The target was an HTH merR-type domain-containing protein.

Target sequence: MQVVGSADARAIAGLSHNRLREWTGRRGLVEPDIPASGKGTQARFSWRTLLMLRLAKSLQDDLGVELFAHKQNLRSIQKALQGETVRALWDKAAVLSLTHGASLVQETDLMALSQHATIVIALQPHLREIVTDLGAAEPTMQLPLFPVSSIR

Starting minibinder sequence: SILRERLAPGHVISIEPAPDARGRMGLRVVLRAGRAVVLLPPGSEEQARMDFAAMRRAALRHLRRAQ

Computed backbone of the complex, before any changes:
Amino acid sequence: MQVVGSADARAIAGLSHNRLREWTGRRGLVEPDIPASGKGTQARFSWRTLLMLRLAKSLQDDLGVELFAHKQNLRSIQKALQGETVRALWDKAAVLSLTHGASLVQETDLMALSQHATIVIALQPHLREIVTDLGAAEPTMQLPLFPVSSIR
Amino acid sequence: SILRERLAPGHVISIEPAPDARGRMGLRVVLRAGRAVVLLPPGSEEQARMDFAAMRRAALRHLRRAQ
């Protein structure tokens, strides 16, 4: 599995050095795939972990969410991503509520509106950026080949 | 939409109707063309305005920092 170091992770996730260090260090909001081992080594990050970093950034920067209050929700989403592929996630969204936990949901199922306030972040825009930025993504059956021109 | 404001190119924030599968009308607060939303149940107009204001503040703070 391809992994990247902290500099590339910051560029792909749109994070400062301090925010990446804070979120993956003592606060433990997002676990790196390979932790730093000291002596100038860097933590390393898979595409799934880069997705987690992008989701956390969106919660904070777009929605004004206090991330620490959602630590367990972030951990639940990260656990749910294990074993998933880009293709399997393409039409899903991350769904979070303070009282009902967090999950990954088919976008077509979002029409079943919750009885409680619910944060929804579509995964496809983030997955598209991650795949593009990793540059090592090969033209595979995992990459969607949807006709983009059909979007108005 | 019930409320809509352009903060910057690609950063539009709005409060919109959000029907469920049973035809009940809730609300959603949407930023960046639906990439991040808050879905709210019927009768949530005050909460929607509060969420709109909070998201607006966060987005503006982020846009200033990115300069």
């Amino acid at each position: 599995m391809q992994v990247v170091g902290s500099a590339d992770a910051r560029a792909i996730a749109g994070l400062s050095h301090n925010r990446l260090r804070e979120w993956t260090g003592r606060r433990g909001l997002v676990e790196p795939d390979i932790p730093a081992s000291g002596k100038g080594t860097q933590a390393r990050f898979s595409w799934r972990t880069l997705l987690m970093l992008r989701l956390a950034k969106s919660l904070q920067d777009d929605l004004g969410v206090e991330l620490f209050a959602h630590k367990q929700n972030l951990r639940s989403i990260q656990k749910a991503l294990q074993g998933e592929t880009v293709r399997a996630l393409w039409d899903k969204a991350a769904v979070l509520s303070l009282t009902h936990g967090a999950s990954l949901v088919q976008e077509t199922d979002l029409m079943a509106l919750s009885q409680h306030a619910t944060i929804v972040i579509a995964l496809q825009p983030h997955l598209r950026e991650i795949v593009t930025d990793l540059g090592a993504a090969e033209p595979t059956m995992q990459l969607p080949l949807f006709p983009v021109s059909s979007i108005r | 939409s019930i409320l809509r404001e352009r903060l910057a190119p690609g950063h539009v924030i709005s409060i919109e109707p959000a029907p469920d599968a049973r035809g009940r009308m809730g609300l959603r607060v949407v930023l960046r063309a639906g990439r991040a939303v808050v879905l709210l149940p019927p009768g949530s107009e005050e909460q929607a305005r509060m969420d709109f204001a909070a998201m607006r503040r966060a987005a503006l703070r982020h846009l200033r920092r990115a300069q």

All structures were predicted, and all outcomes rest on scores computed from their interfaces rather than on measurement.

The first candidate carried the binder mutations Ala36→Val + Ala58→Lys. Loop residue Ala36 had rested against target Leu63, while Ala58, in the helix, only grazed target Gln60, Asp61, Leu63 and Gly64. The candidate scored below the starting design, which remained the current lead. No reliable binding arrangement was predicted, and the two mutations' effects could not be separated.

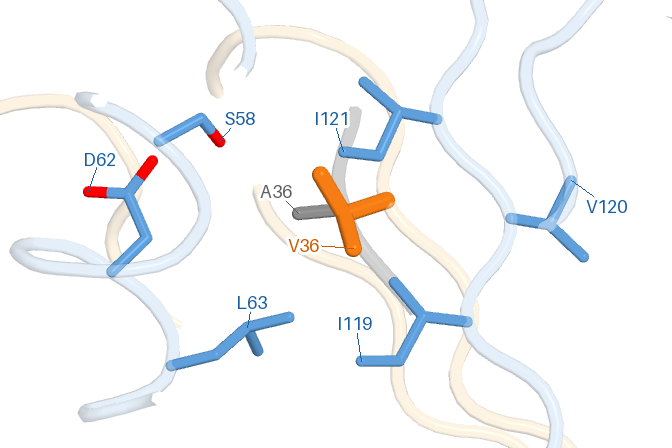
Ala36→Val near target Leu63 and Ile121, with the old side chain gray, the new one orange and target residues blue. Each close-up shows one of several predicted models, with close polar atoms joined by dashes; the description keeps to bonds found in a majority of the models.

Gly34→Arg + Ala36→Val paired the same change beside target Leu63 with one at a loop glycine that had no stable contact. This candidate was far superior by the score and became the current lead. Val36 still touched target Leu63, and Arg34 formed a salt bridge with target Asp62, despite the target's positive Lys57 nearby. Binder Arg35 escaped the like charge of target Arg54, gaining a salt bridge to target Glu107 and a backbone hydrogen bond to target Ala122. Better charge pairing probably helped, and valine's presence here cast suspicion on Lys58 in the earlier loss.

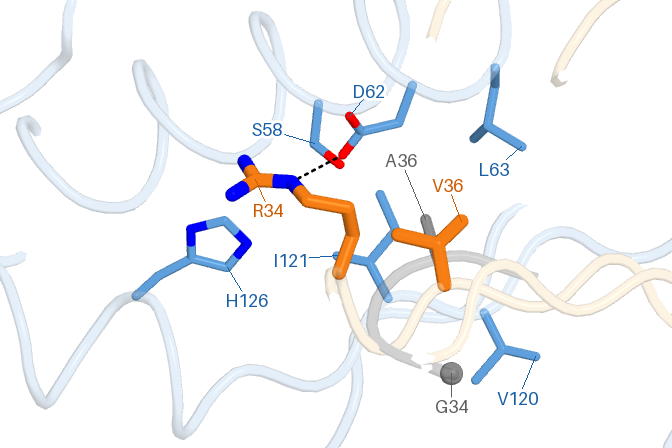
Gly34→Arg + Ala36→Val beside target Asp62, Leu63 and Ile121.

Leu31→Phe + Leu39→Phe altered two binder strands. Leu31 had touched target Asp62, while Leu39 lay against target Val120 and shared a backbone hydrogen bond with target Thr118. The pair scored far below the current lead and could not be placed confidently. Rigid aromatic rings may have fitted poorly where the leucines had sat.

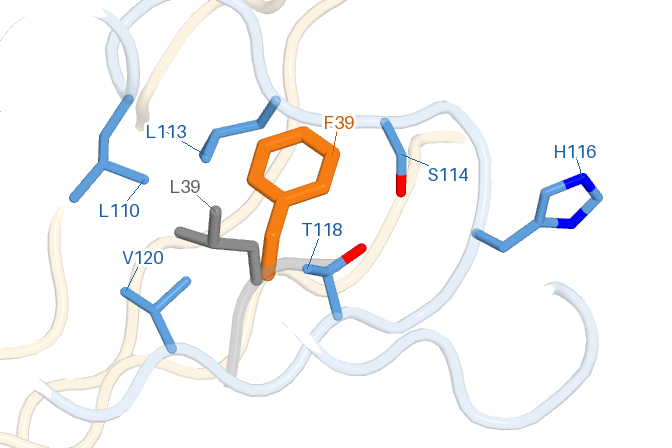
Leu39→Phe among target Leu113, Thr118 and Val120.

Arg35→Ile + Leu39→His replaced that same Leu39 and the loop arginine that engaged target Glu107, Ala122 and Pro125. By the score, the result was far inferior. No dependable complex emerged. Isoleucine could not form a salt bridge, and polar histidine plausibly suited target Val120 less than leucine did.

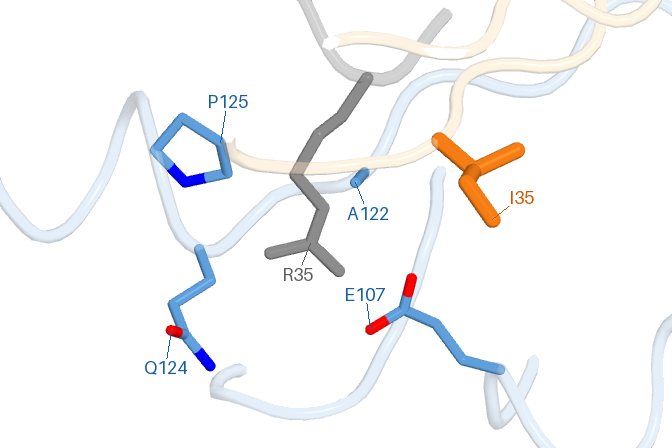
Arg35→Ile, overlaid on the lead's pose, near target Glu107, Ala122 and Pro125.

Arg35→Glu + Leu39→Val again changed the partners of target Glu107 and Val120. It scored far below the current lead, with its placement unresolved. Charge reversal could have repelled target Glu107, and the shorter valine may have reached less of the nonpolar surface.

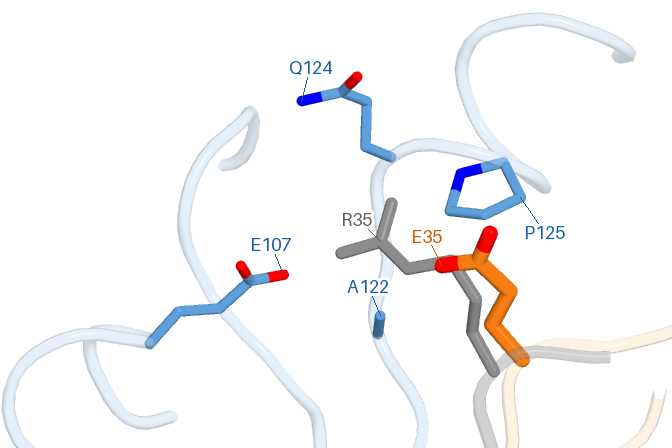
Arg35→Glu with target Glu107, Ala122 and Pro125.

Arg22→Thr + Val36→Pro changed two loop residues, the first brushing target Gln115 and the second touching target Leu63. The candidate scored above the current lead and replaced it. Thr22 made no stable contact, but the binder shifted, and Pro36 nestled among target Ser58, Asp62, Leu63 and Ile121. Binder His11 gained a hydrogen bond to the backbone of target Asp62, and binder Ala33 settled against target Asp62 and Leu63. The salt bridges to target Asp62 and Glu107 disappeared, as did binder Leu31's contact. Proline's ring may have shaped the loop for a closer fit, although its contribution was not isolated.

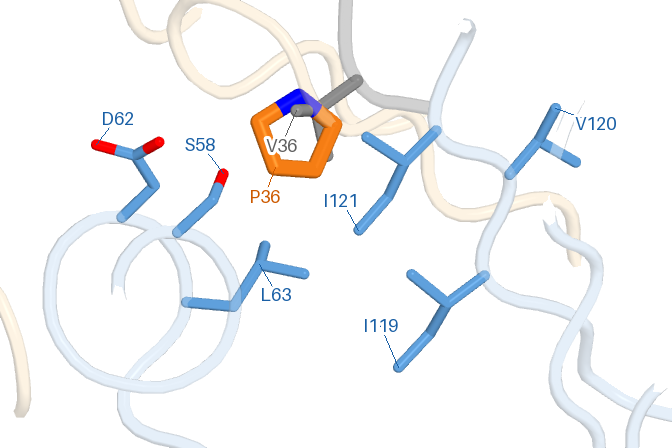
Val36→Pro amid target Ser58, Asp62, Leu63 and Ile121.

His11→Arg + Ala33→Ser replaced the strand residues that had just engaged target Asp62 and Leu63. This pair was far inferior by the score and yielded no trustworthy pose. Arginine may have missed histidine's hydrogen-bond geometry, while serine brought a hydroxyl to a partly nonpolar contact.

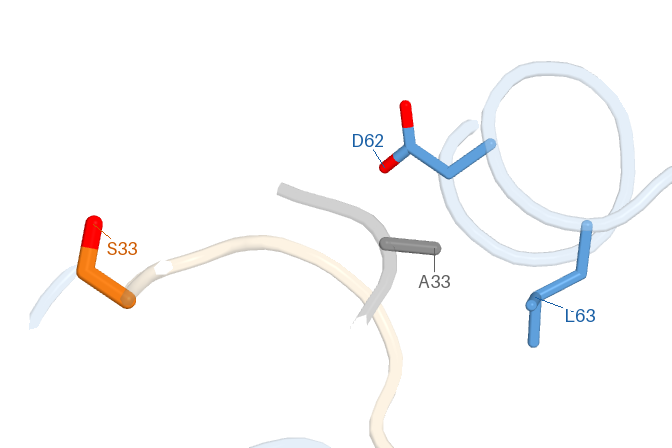
Ala33→Ser, overlaid on the lead's pose, beside target Asp62 and Leu63.

Ala33→Tyr + Pro42→Val changed the alanine against target Asp62 and Leu63 and a loop proline that skimmed target Leu113 and Ser114. It scored far below the current lead. New contacts appeared, including a backbone hydrogen bond between Val42 and target Ser114, but Tyr33 retained only target Leu63. Binder His11 lost its hydrogen bond, and binder Pro36 left target Ser58 and Ile121. The bulky ring may have displaced the neighboring loop.

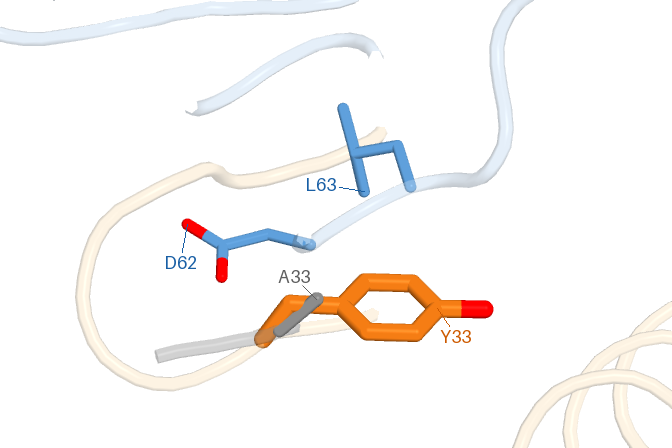
Ala33→Tyr next to target Asp62 and Leu63.

Ala18→Tyr + Val38→Tyr involved two strand positions: Ala18 had no consistent partner, and Val38 leaned on target Leu63. The candidate was far inferior by the score, and its docking was uncertain. Crowding by Tyr38 was one possible cause.

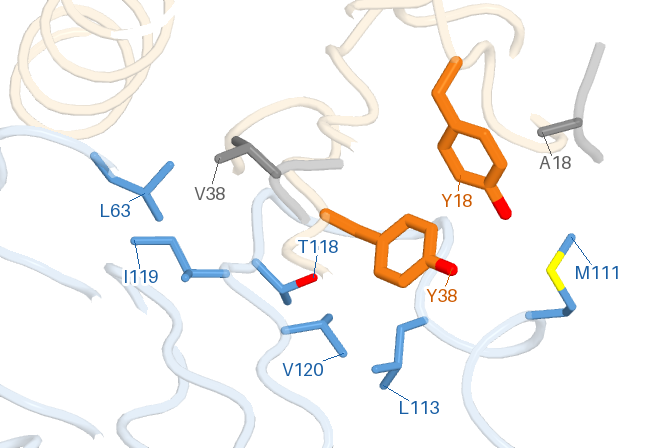
Ala18→Tyr + Val38→Tyr with target Leu63, Met111 and Leu113.

Leu39→Met + Leu40→Pro altered the binder strand that paired with the target's strand. Leu39 had engaged target Thr118 and Val120, and Leu40 touched target Ala117. The pair scored far below the current lead, without a reliable complex. Proline lacks a backbone amide hydrogen and fits most strands poorly, so it may have disrupted the pairing.

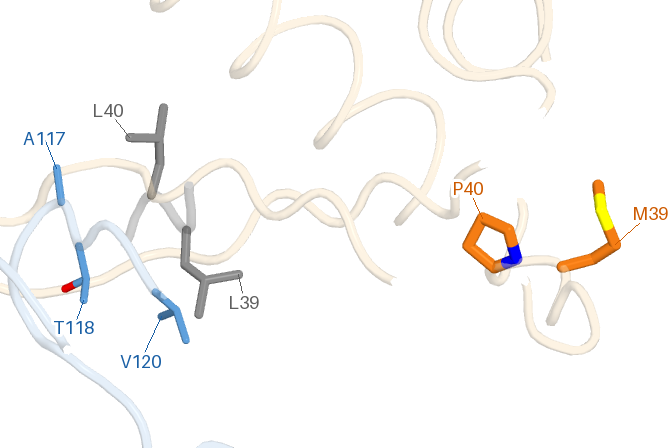
Leu39→Met + Leu40→Pro, overlaid on the lead's pose, along target Ala117, Thr118 and Val120.

Next came Arg35→Lys + His62→Tyr. Since the shift, Arg35 had lain on target Pro125, near target Arg54, and formed a salt bridge with target Glu129. His62, in the binder helix, hydrogen-bonded to the backbone of target Asp61 and touched target Leu63 and Gly64. The candidate was inferior by the score. Tyr62 preserved those contacts and added target Asp62, whereas Lys35 gained target His126 but lost the salt bridge. Remaining near target Arg54 without that compensating attraction may have been the cost.

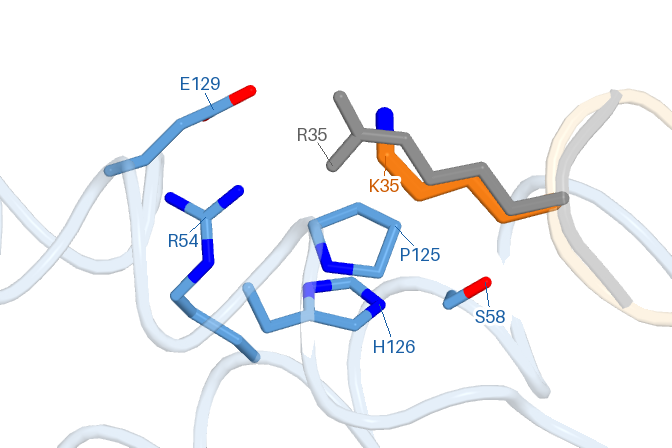
Arg35→Lys among target Arg54, Pro125, His126 and Glu129.

Pro19→Trp + Asp20→Leu changed adjacent strand residues, the proline resting on target Leu113 and the aspartate scarcely reaching it. The result scored far below the current lead. No clear pose was found; the larger hydrophobic side chains may have crowded this edge or altered the strand's shape.

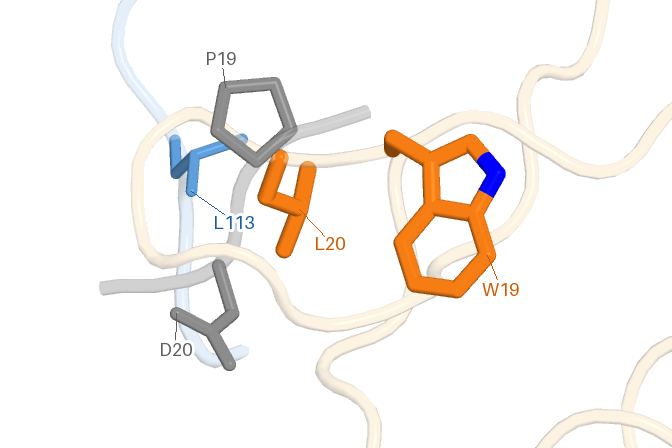
Pro19→Trp + Asp20→Leu, overlaid on the lead's pose, beside target Leu113.

Asp20→Asn + Ala33→Met revisited that aspartate and the alanine against target Asp62 and Leu63. It proved far inferior by the score. Asn20 had no stable contact, and Met33 kept only target Leu63. Binder His11 lost its hydrogen bond, Pro36 its contact with target Ser58, and Val38 its contact with target Leu63. The resemblance to the Tyr33 candidate suggested little room at binder position 33.

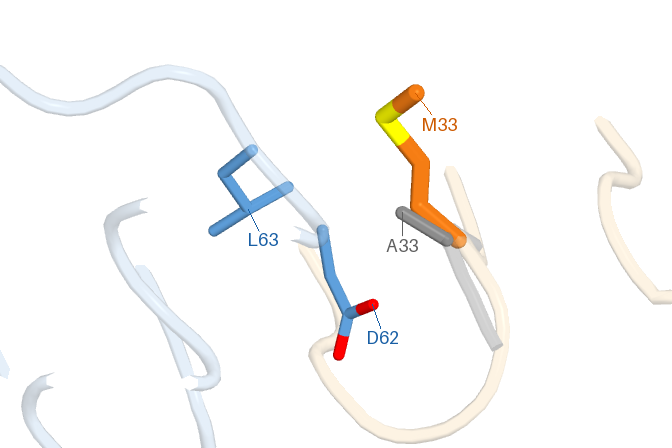
Ala33→Met beside target Asp62 and Leu63.

Pro36→Ala + His62→Phe replaced the proline lodged among target Ser58, Asp62, Leu63 and Ile121 and the histidine bonded to target Asp61. The candidate scored about level with the current lead, which was retained. Ala36 kept target Leu63 and Ile121, while Phe62 lost the hydrogen bond but lay across target Asp62, Leu63 and Gly64. Neither the proline nor that bond appeared indispensable, though opposing effects could have cancelled.

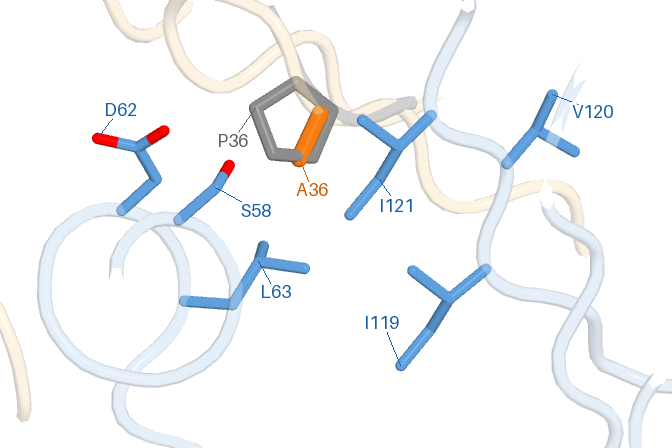
Pro36→Ala amid target Ser58, Asp62, Leu63 and Ile121.

Pro36→His + Val38→Ile enlarged two binder residues that both touched target Leu63. It scored far below the current lead and gave no convincing placement. The space around that leucine may have been too tight for the added bulk.

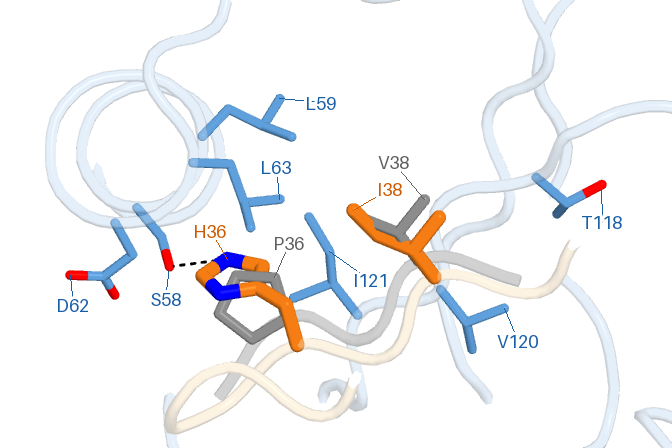
Pro36→His + Val38→Ile around target Leu63, Val120 and Ile121.

Leu39→Asn + Pro41→Asn replaced the strand leucine on target Val120 and a loop proline against target Gln115 and His116. By the score, this candidate was far inferior. Its binding mode was unresolved, perhaps because polar amides could not replace the nonpolar packing.

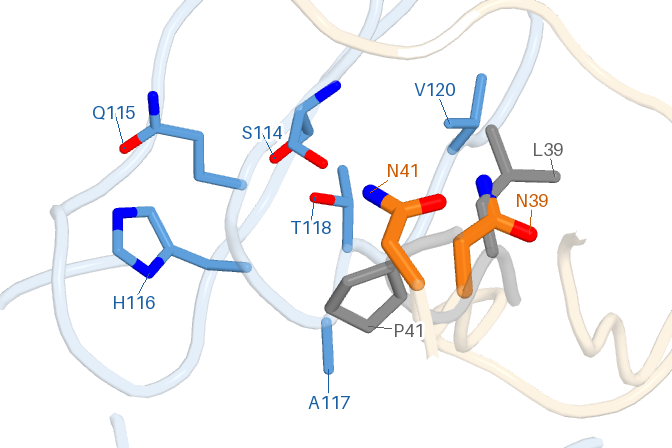
Leu39→Asn + Pro41→Asn, overlaid on the lead's pose, near target Gln115, His116 and Val120.

The best design overall was the sixth candidate, which differed from the start by Arg22→Thr + Gly34→Arg + Ala36→Pro. It scored far above the starting design, and its interface was predicted with confidence.

Final sequence: SILRERLAPGHVISIEPAPDATGRMGLRVVLRARRPVVLLPPGSEEQARMDFAAMRRAALRHLRRAQ

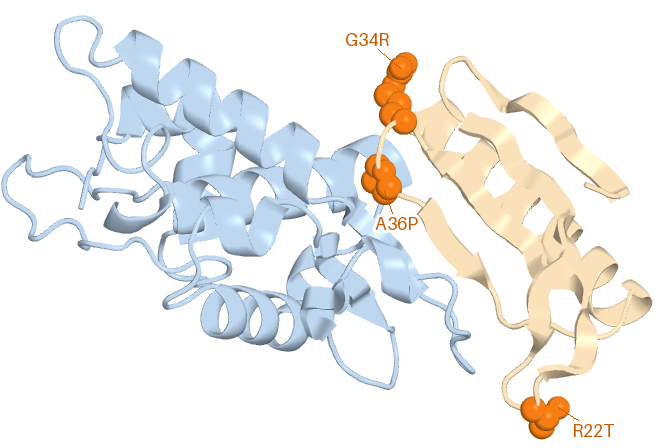
The final complex, with the target pale blue, the binder pale orange and side chains that differ from the start as orange spheres.

The predictions favored a binder that paired with the target's strand, through backbone hydrogen bonds from binder Val37 and Leu39 to target Val120 and Thr118. Binder Pro19, Leu40 and Pro41 added nonpolar packing nearby. Around target Asp62 and Leu63, the preference was for compact nonpolar binder residues: alanine at 33, valine at 38, and proline or possibly alanine at 36. Binder Arg34 and His11 both met target Asp62, binder Arg35 reached a target glutamate, and a ring at binder position 62 covered target Leu63 and Gly64.

The predictions disfavored candidates with bulky or polar residues at binder position 33, larger ones at 19 or 38, histidine at 36, proline at 40, or any tested replacement of Arg35 or Leu39. Because every mutation came with a partner, these preferences remained inferences about individual positions.